# Fitting a nanobody to the helices and strands of a DUF3461 protein

How can one small binding surface satisfy charged side chains, nonpolar patches and exposed backbone at once? That is the problem posed by this site on a DUF3461 family protein from a Gammaproteobacteria bacterium. Its helices carry arginine and acidic residues beside proline and alanine, while its strands mix lysines with aromatic rings.

Target sequence: MKKYPRLDEMGVNNPQEIEKFLIYTTDNFDILRIIYERKKGSLLPVSKNYKFPRIKKSVMVDSGTRQTEVIFESAPAFREALSELEQLKAARDQGADLSELITEEVRLLEEDVALRIEYIKSLIKKVK

Starting nanobody: EVQLVESGGGLVQAGGSLRLSCVASGITVKTAGLAWYRQPPGNERDWVATILGSLLEYADSVKGRFTVSRDNAKNTLYLQMNSLEPEDTATYYCWDMEYDIWGQGTLVTVSS

Co-folded model of the target and the binder:
Amino acid sequence: MKKYPRLDEMGVNNPQEIEKFLIYTTDNFDILRIIYERKKGSLLPVSKNYKFPRIKKSVMVDSGTRQTEVIFESAPAFREALSELEQLKAARDQGADLSELITEEVRLLEEDVALRIEYIKSLIKKVK
Amino acid sequence: EVQLVESGGGLVQAGGSLRLSCVASGITVKTAGLAWYRQPPGNERDWVATILGSLLEYADSVKGRFTVSRDNAKNTLYLQMNSLEPEDTATYYCWDMEYDIWGQGTLVTVSS
Repeated sequence: MKKYPRLDEMGVNNPQEIEKFLIYTTDNFDILRIIYERKKGSLLPVSKNYKFPRIKKSVMVDSGTRQTEVIFESAPAFREALSELEQLKAARDQGADLSELITEEVRLLEEDVALRIEYIKSLIKKVK
Repeated sequence: EVQLVESGGGLVQAGGSLRLSCVASGITVKTAGLAWYRQPPGNERDWVATILGSLLEYADSVKGRFTVSRDNAKNTLYLQMNSLEPEDTATYYCWDMEYDIWGQGTLVTVSS
């Protein structure tokens, strides 16, 4: 089952790796930049841009003079991608459990202390 | 490298049909967001249609007459144009939304 089908169809196969997203809108395009979590050892995160064509519409603003105005609307593809990204963000905000995070950090700290103690013990043996 | 190559343009009578092809390399058409644009003589490029996964979107001026499809085995995007009118005369371009890459275009001329 695909939880984020529009993102998957865009080639975003690991949505859990997304750190944030940015939107830039012009008359002709909605531009979605997806920024992924930085890999260990990398100075810059990977990002990808997706330009979505906006839908051009001519609407009558004055029927008496037959004046029309051009407007641009977001395409369904963009709206679906955005909706899924917002769902992803909401799920991550909701799934953050501070108690679980603290518990894991305590466990890791305990392991680090144990390893450092063993190292210090090995140095003490070398003093004599 | 990413490349898009259009073909299939030509001269056709009003009311006729024509199928354009866009052969891709360096990207996979199955998963790509792709679009067709057209540039009438002396005018700007106008959006025609978009395909992204299962979604198909068309400009109002071509709805019901044009159909986008793809052949994943041939890595090719198609534009089937029916009931052509002289105002459909343009150079037609294939475009990739992720890489912002255009093909060279293929000329379609619709005579009355």

All structures and binding effects described here are computed, and none is measured. Numbering runs sequentially along each chain and follows no antibody scheme. Target residues are always labelled as such; all others belong to the nanobody, whose binding loops are CDR1, CDR2 and CDR3. Each mutant is compared with the parent sequence, the best design up to that point.

## 1. G53Y

G53 in CDR2 only grazes target R6 and E9. Replacing it with tyrosine is predicted to be severely damaging. No reliable binding arrangement emerges, perhaps because the loop needs glycine's small size or backbone freedom.

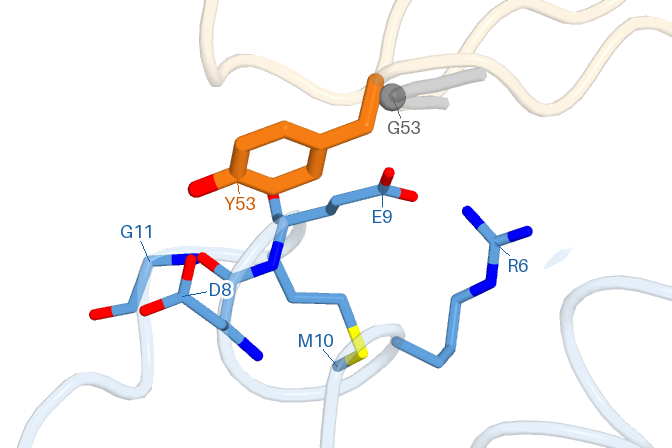
G53Y laid onto the parent's pose near target R6 and E9, with the old side chain gray, the new one orange and target residues blue. Dashes in these pictures mark polar contacts in a single prediction; the text counts only contacts that most of the models share.

## 2. T28P and E98Q

T28 in CDR1 has no lasting target contact, while E98 in CDR3 forms a salt bridge with target K48 and rests on target Y50. The double mutant outperforms its parent in silico and becomes the parent sequence. P28 also lacks steady contact, and Q98 keeps the packing but loses the salt bridge. The contacts do not explain the gain, and neither replacement can be credited alone.

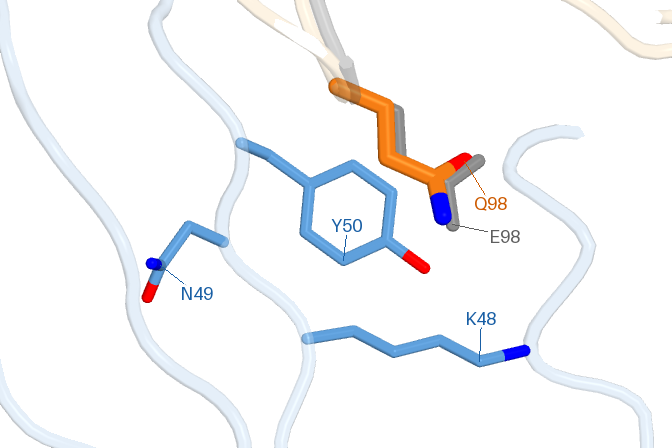
E98Q beside target K48, N49 and Y50.

## 3. E57D

E57 in CDR2 lies against target P76 and hydrogen-bonds to the backbone of target A77. Shortening it to aspartate is expected to hurt. D57 keeps the proline contact without the hydrogen bond, plausibly for lack of reach, and L52 loses its backbone hydrogen bond to target R6. New contacts from L52, S54 and L55 apparently do not compensate.

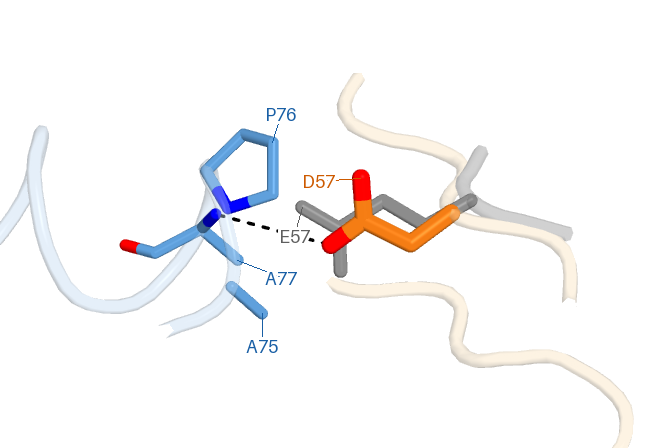
E57D beside target A75, P76 and A77.

## 4. L55F

L55 in CDR2, which touches target R6 and A77, becomes phenylalanine. The predicted effect is positive, and the replacement is carried forward. F55 keeps both partners and adds target P76 and E80, suggesting that a broad ring covers this helical surface better. Elsewhere, S54 gains a hydrogen bond to target R6 and L52 meets target F52, while E57 loses its hydrogen bond and framework D46 its salt bridge to target K56.

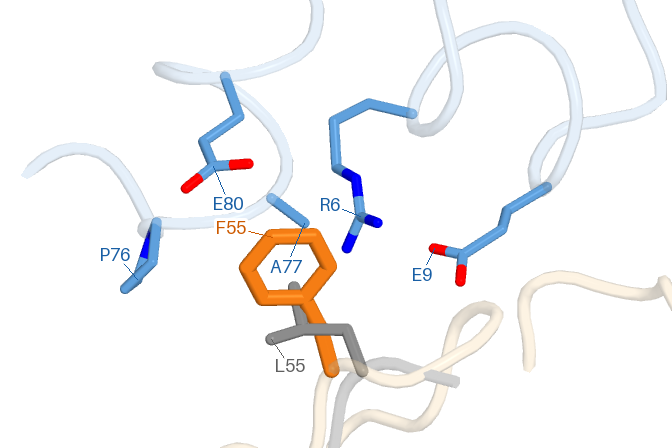
L55F among target R6, P76, A77 and E80.

## 5. F55V

Valine replaces the ring that spans target R6, P76, A77 and E80. This mutant is expected to be a weaker binder. V55 reaches only target R6, and S54 loses its hydrogen bond to that arginine. The reduced coverage probably outweighs the return of E57's hydrogen bond and a new contact between Y37 and target P53.

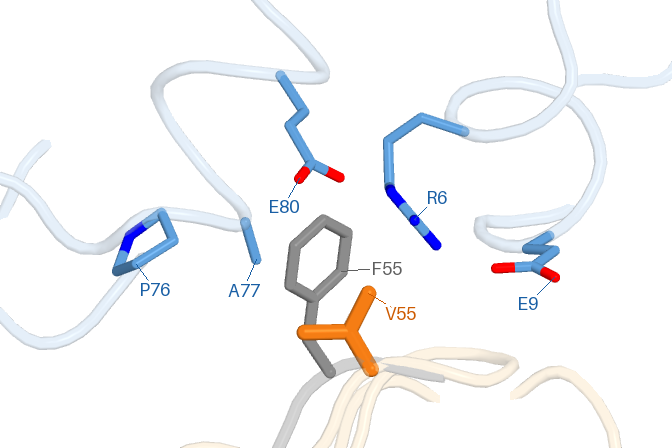
F55V with target R6, P76, A77 and E80.

## 6. F55L and D100E

F55, on the same helical patch, returns to leucine, and D100 in CDR3, salt-bridged to target K51, lengthens to glutamate. The pair underperforms in silico by a wide margin. L55 gives up target P76 and E80, whereas E100 retains the salt bridge. Mutant 4 suggests that losing the ring explains part of the drop; the longer acid may add to it.

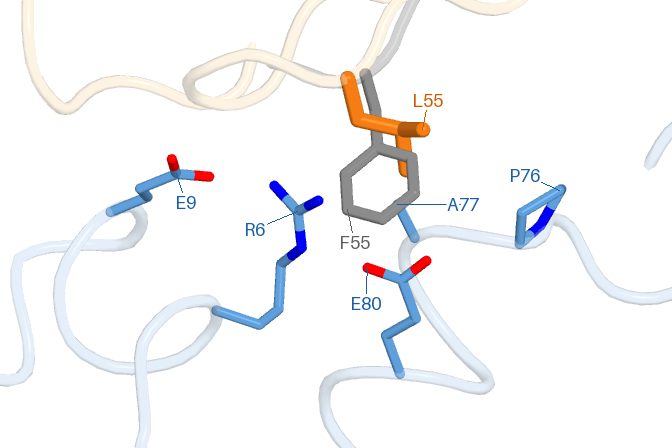
F55L facing target R6, P76, A77 and E80.

## 7. E57L

E57, now resting against target I55 and P76, becomes leucine. The predicted effect is negative. L57 touches only the proline. Although both partners are nonpolar, a branched hydrocarbon seems to fit here less well than flexible glutamate.

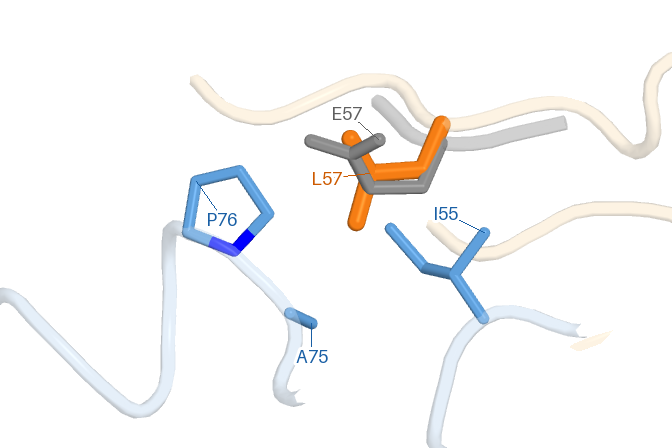
E57L near target I55, A75 and P76.

## 8. L52V

L52 in CDR2 sits against target M10 and F52. Trimming it to valine is predicted to be advantageous, and this mutant becomes the parent sequence. V52 contacts target A77 instead, and T31 in CDR1 now meets target G11. The smaller side chain may let the loops settle more comfortably on the target.

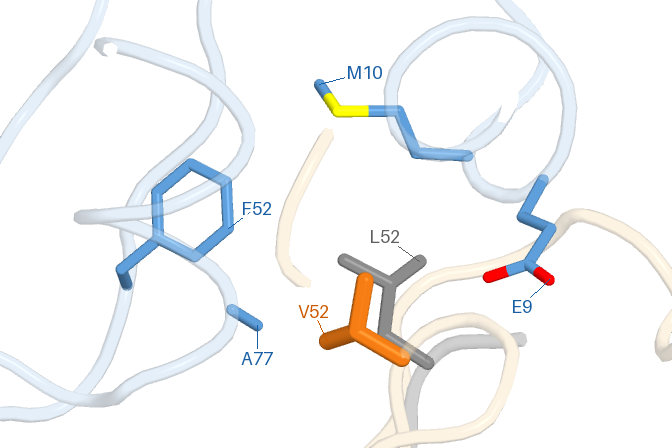
L52V among target M10, F52 and A77.

## 9. E57D

Aspartate again replaces E57, which touches target I55 and P76, this time alongside V52 and F55. The change is predicted to be tolerated, with no clear gain, so the parent sequence keeps E57. D57 contacts only target I55. Unlike in mutant 3, glutamate has no hydrogen bond to lose, which may explain the different result.

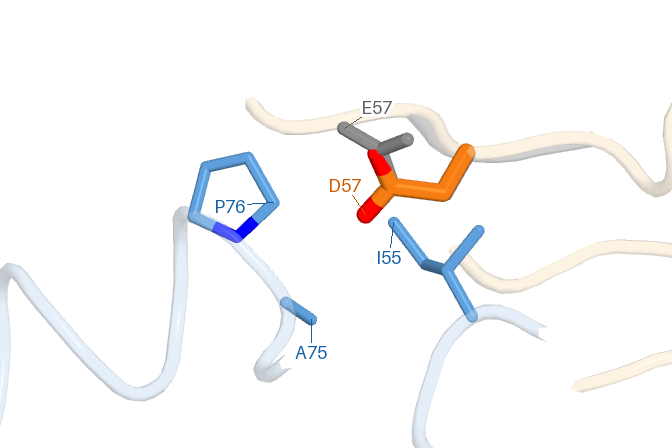
E57D next to target I55, A75 and P76.

## 10. F55Y and D100Y

Tyrosines replace both F55, which covers target R6, P76, A77 and E80, and D100, the partner of target K51. Together they are expected to hurt greatly. The nanobody cannot be placed with confidence. An awkward hydroxyl at 55, the missing charge at 100, or both could be responsible.

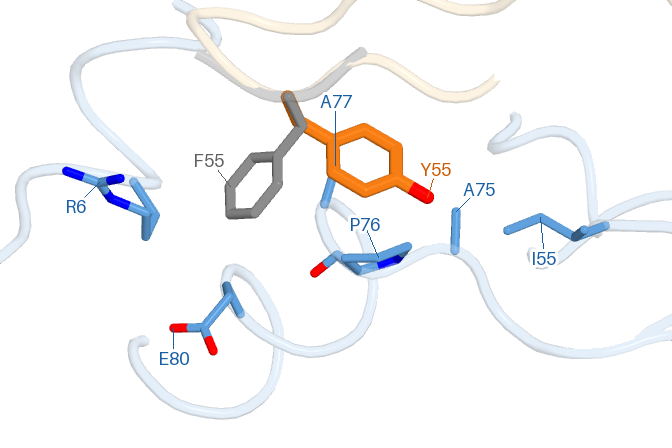
F55Y laid onto the parent's pose near target R6, P76, A77 and E80.

## 11. M97F and Q98E

M97 in CDR3 makes a backbone-to-backbone hydrogen bond with target K51 and lies against target K51 and F52; Q98 rests on target Y50. With phenylalanine at 97 and glutamate restored at 98, the nanobody is expected to be a much weaker binder. No dependable complex is predicted. Since the starting design accommodates E98, suspicion falls on the rigid ring, although this mutant does not isolate it.

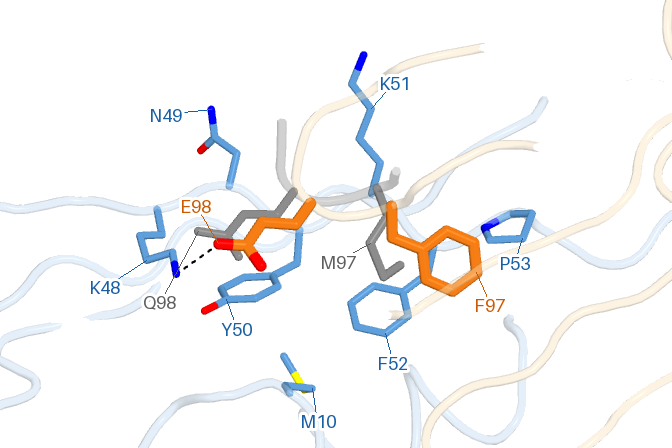
M97F and Q98E beside target K48, Y50, K51 and F52.

## 12. T50Y

T50 in CDR2 makes only glancing contact with target P53. Its tyrosine mutant strongly underperforms in silico. Y50 reaches target P53, A75 and A77, but T31 loses target G11. The added bulk may shift the nanobody on the site: new contacts need not mean a better fit.

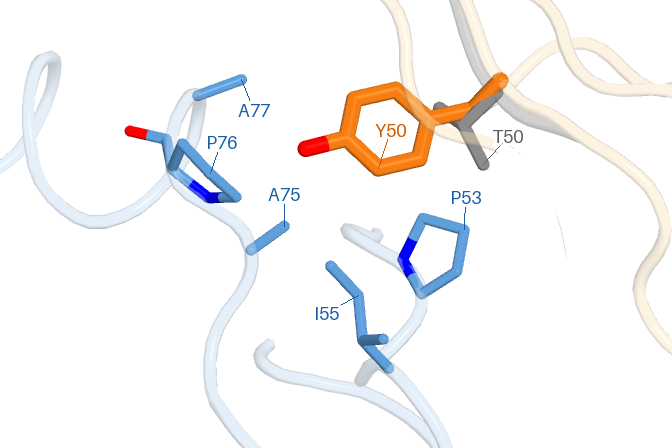
T50Y near target P53, A75 and A77.

## 13. G53A and D100E

G53, which just brushes target E9, gains a methyl group, while D100, paired with target K51, becomes glutamate. The predicted effect is strongly negative, and the binding arrangement is uncertain. Either small addition could disturb a close fit, and their effects cannot be separated.

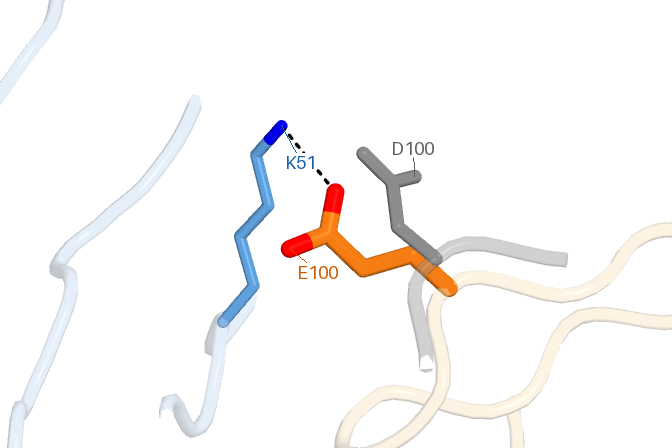
D100E beside target K51.

## 14. D100I

D100, salt-bridged to target K51, changes to isoleucine. This replacement is predicted to be highly damaging. I100 still lies against the lysine but cannot pair with its charge. With no other contact changing, the lost salt bridge is the likely cause.

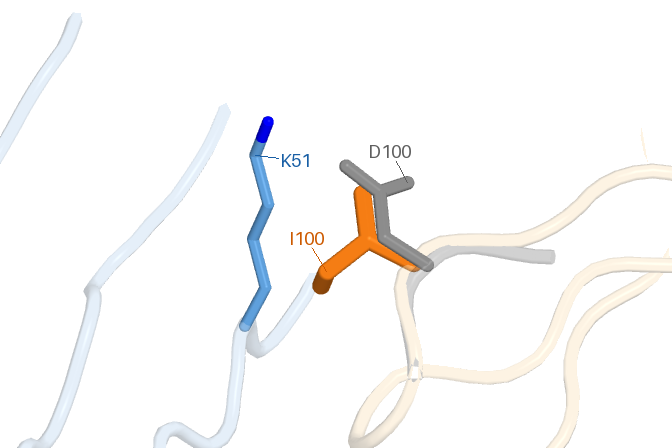
D100I beside target K51.

## 15. M97Y

Tyrosine replaces M97, which bonds to the backbone of target K51 and nestles against target K51 and F52. Much weaker binding is expected. No trustworthy placement is found, as with the phenylalanine in mutant 11. Flexible methionine may fit beside the strand where a ring would disrupt backbone pairing.

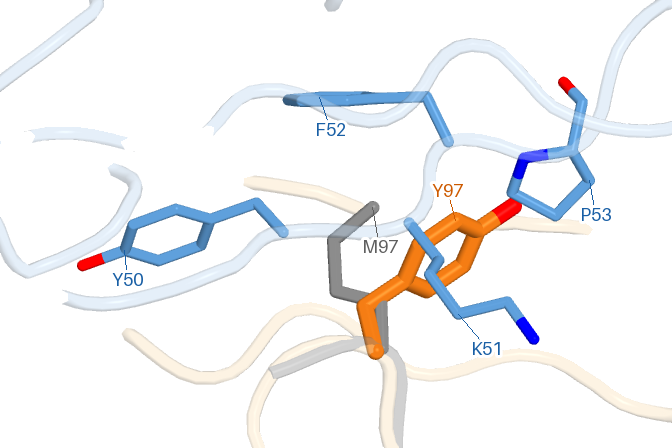
M97Y laid onto the parent's pose along target Y50, K51, F52 and P53.

## 16. G53E

G53, in faint contact with target E9, becomes glutamate. The mutant underperforms badly in silico and yields no convincing complex. Repulsion from target E9 is possible, but uncharged tyrosine also fares poorly, so crowding or backbone strain is the more general explanation.

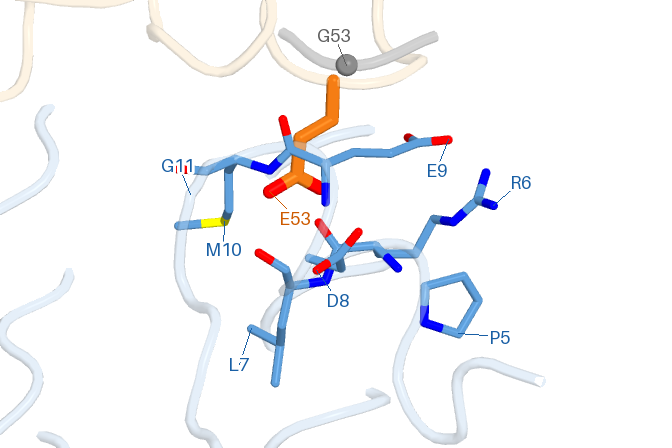
G53E laid onto the parent's pose near target R6, D8 and E9.

## 17. T50N

Asparagine, polar and similar in size, replaces T50 at the fringe of target P53. The change is expected to hurt severely. N50 has the same marginal contact, so the contacts offer no explanation. Threonine may instead support the nanobody's own local shape.

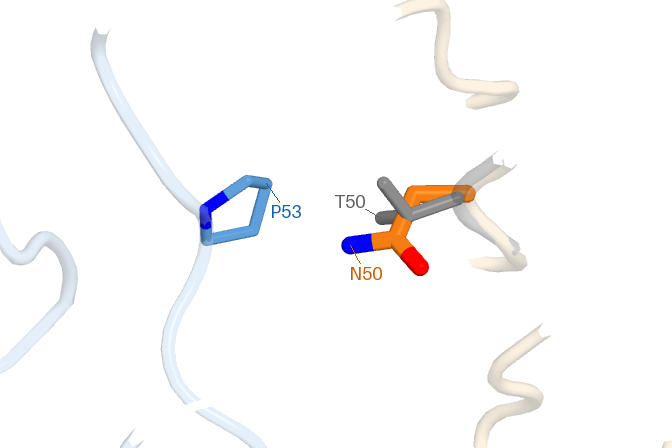
T50N beside target P53.

## 18. S54Y

S54 in CDR2 hydrogen-bonds to target E9, partly through backbone. Tyrosine here is predicted to be roughly neutral, and the parent sequence keeps serine. Y54 leans against target E9, while T31 exchanges its packing on target G11 for a backbone hydrogen bond. These interactions may offset the lost ones.

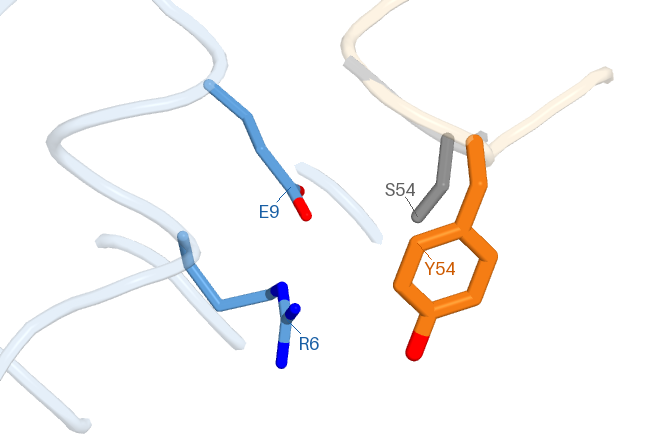
S54Y near target R6 and E9.

## 19. T31G and T50V

T31, which rests on target E9 and G11, loses its side chain, and T50, scarcely touching target P53, becomes valine. The combination is predicted to be very damaging, leaving no reliable model of the complex. Lost CDR1 packing or the missing hydroxyl at 50 could each contribute.

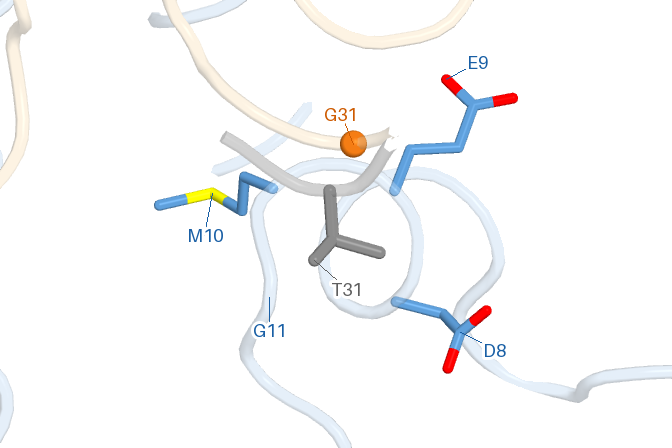
T31G beside target D8, E9, M10 and G11.

## What this target asks of a binder

The best design is mutant 8, carrying T28P, L52V, L55F and E98Q. It far outperforms the starting nanobody in silico, and its interface is predicted with moderate confidence.

Final sequence: EVQLVESGGGLVQAGGSLRLSCVASGIPVKTAGLAWYRQPPGNERDWVATIVGSFLEYADSVKGRFTVSRDNAKNTLYLQMNSLEPEDTATYYCWDMQYDIWGQGTLVTVSS

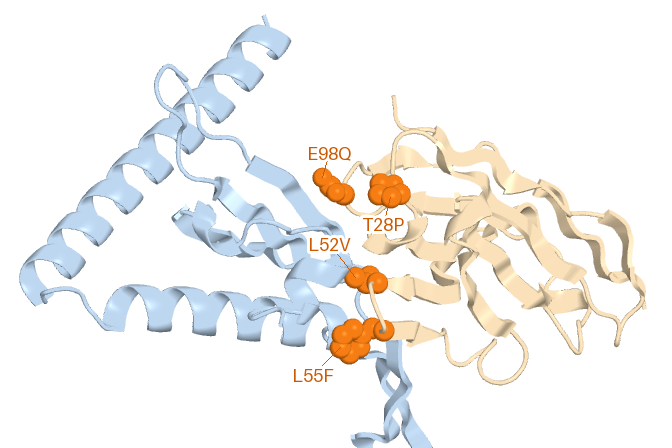
The whole final complex, with the target pale blue, the binder pale orange and side chains that differ from the start as orange spheres.

On the target's helices, the predictions favor a broad phenylalanine at binder position 55, covering target R6, P76, A77 and E80, and a compact valine at 52. T31 rests on target E9 and G11, and position 54 accepts serine or tyrosine against target E9. Glutamate is the safest choice at 57, where aspartate is tolerated in only one background.

Along the strands, they favor flexible M97 paired with the backbone of target K51, and the short acid D100 meeting that lysine's charge. Neutral Q98 suffices against target Y50. Framework W47 and CDR3's W95 provide aromatic packing around target P53, though neither is varied here.

The predictions argue against enlarging G53, replacing T50, placing a ring at 97, removing the charge at 100, or using leucine at 57 or a smaller aliphatic residue at 55. G53 and T50 deserve particular care: both hardly touch the target, yet every replacement tried alone at either position is predicted to be highly damaging.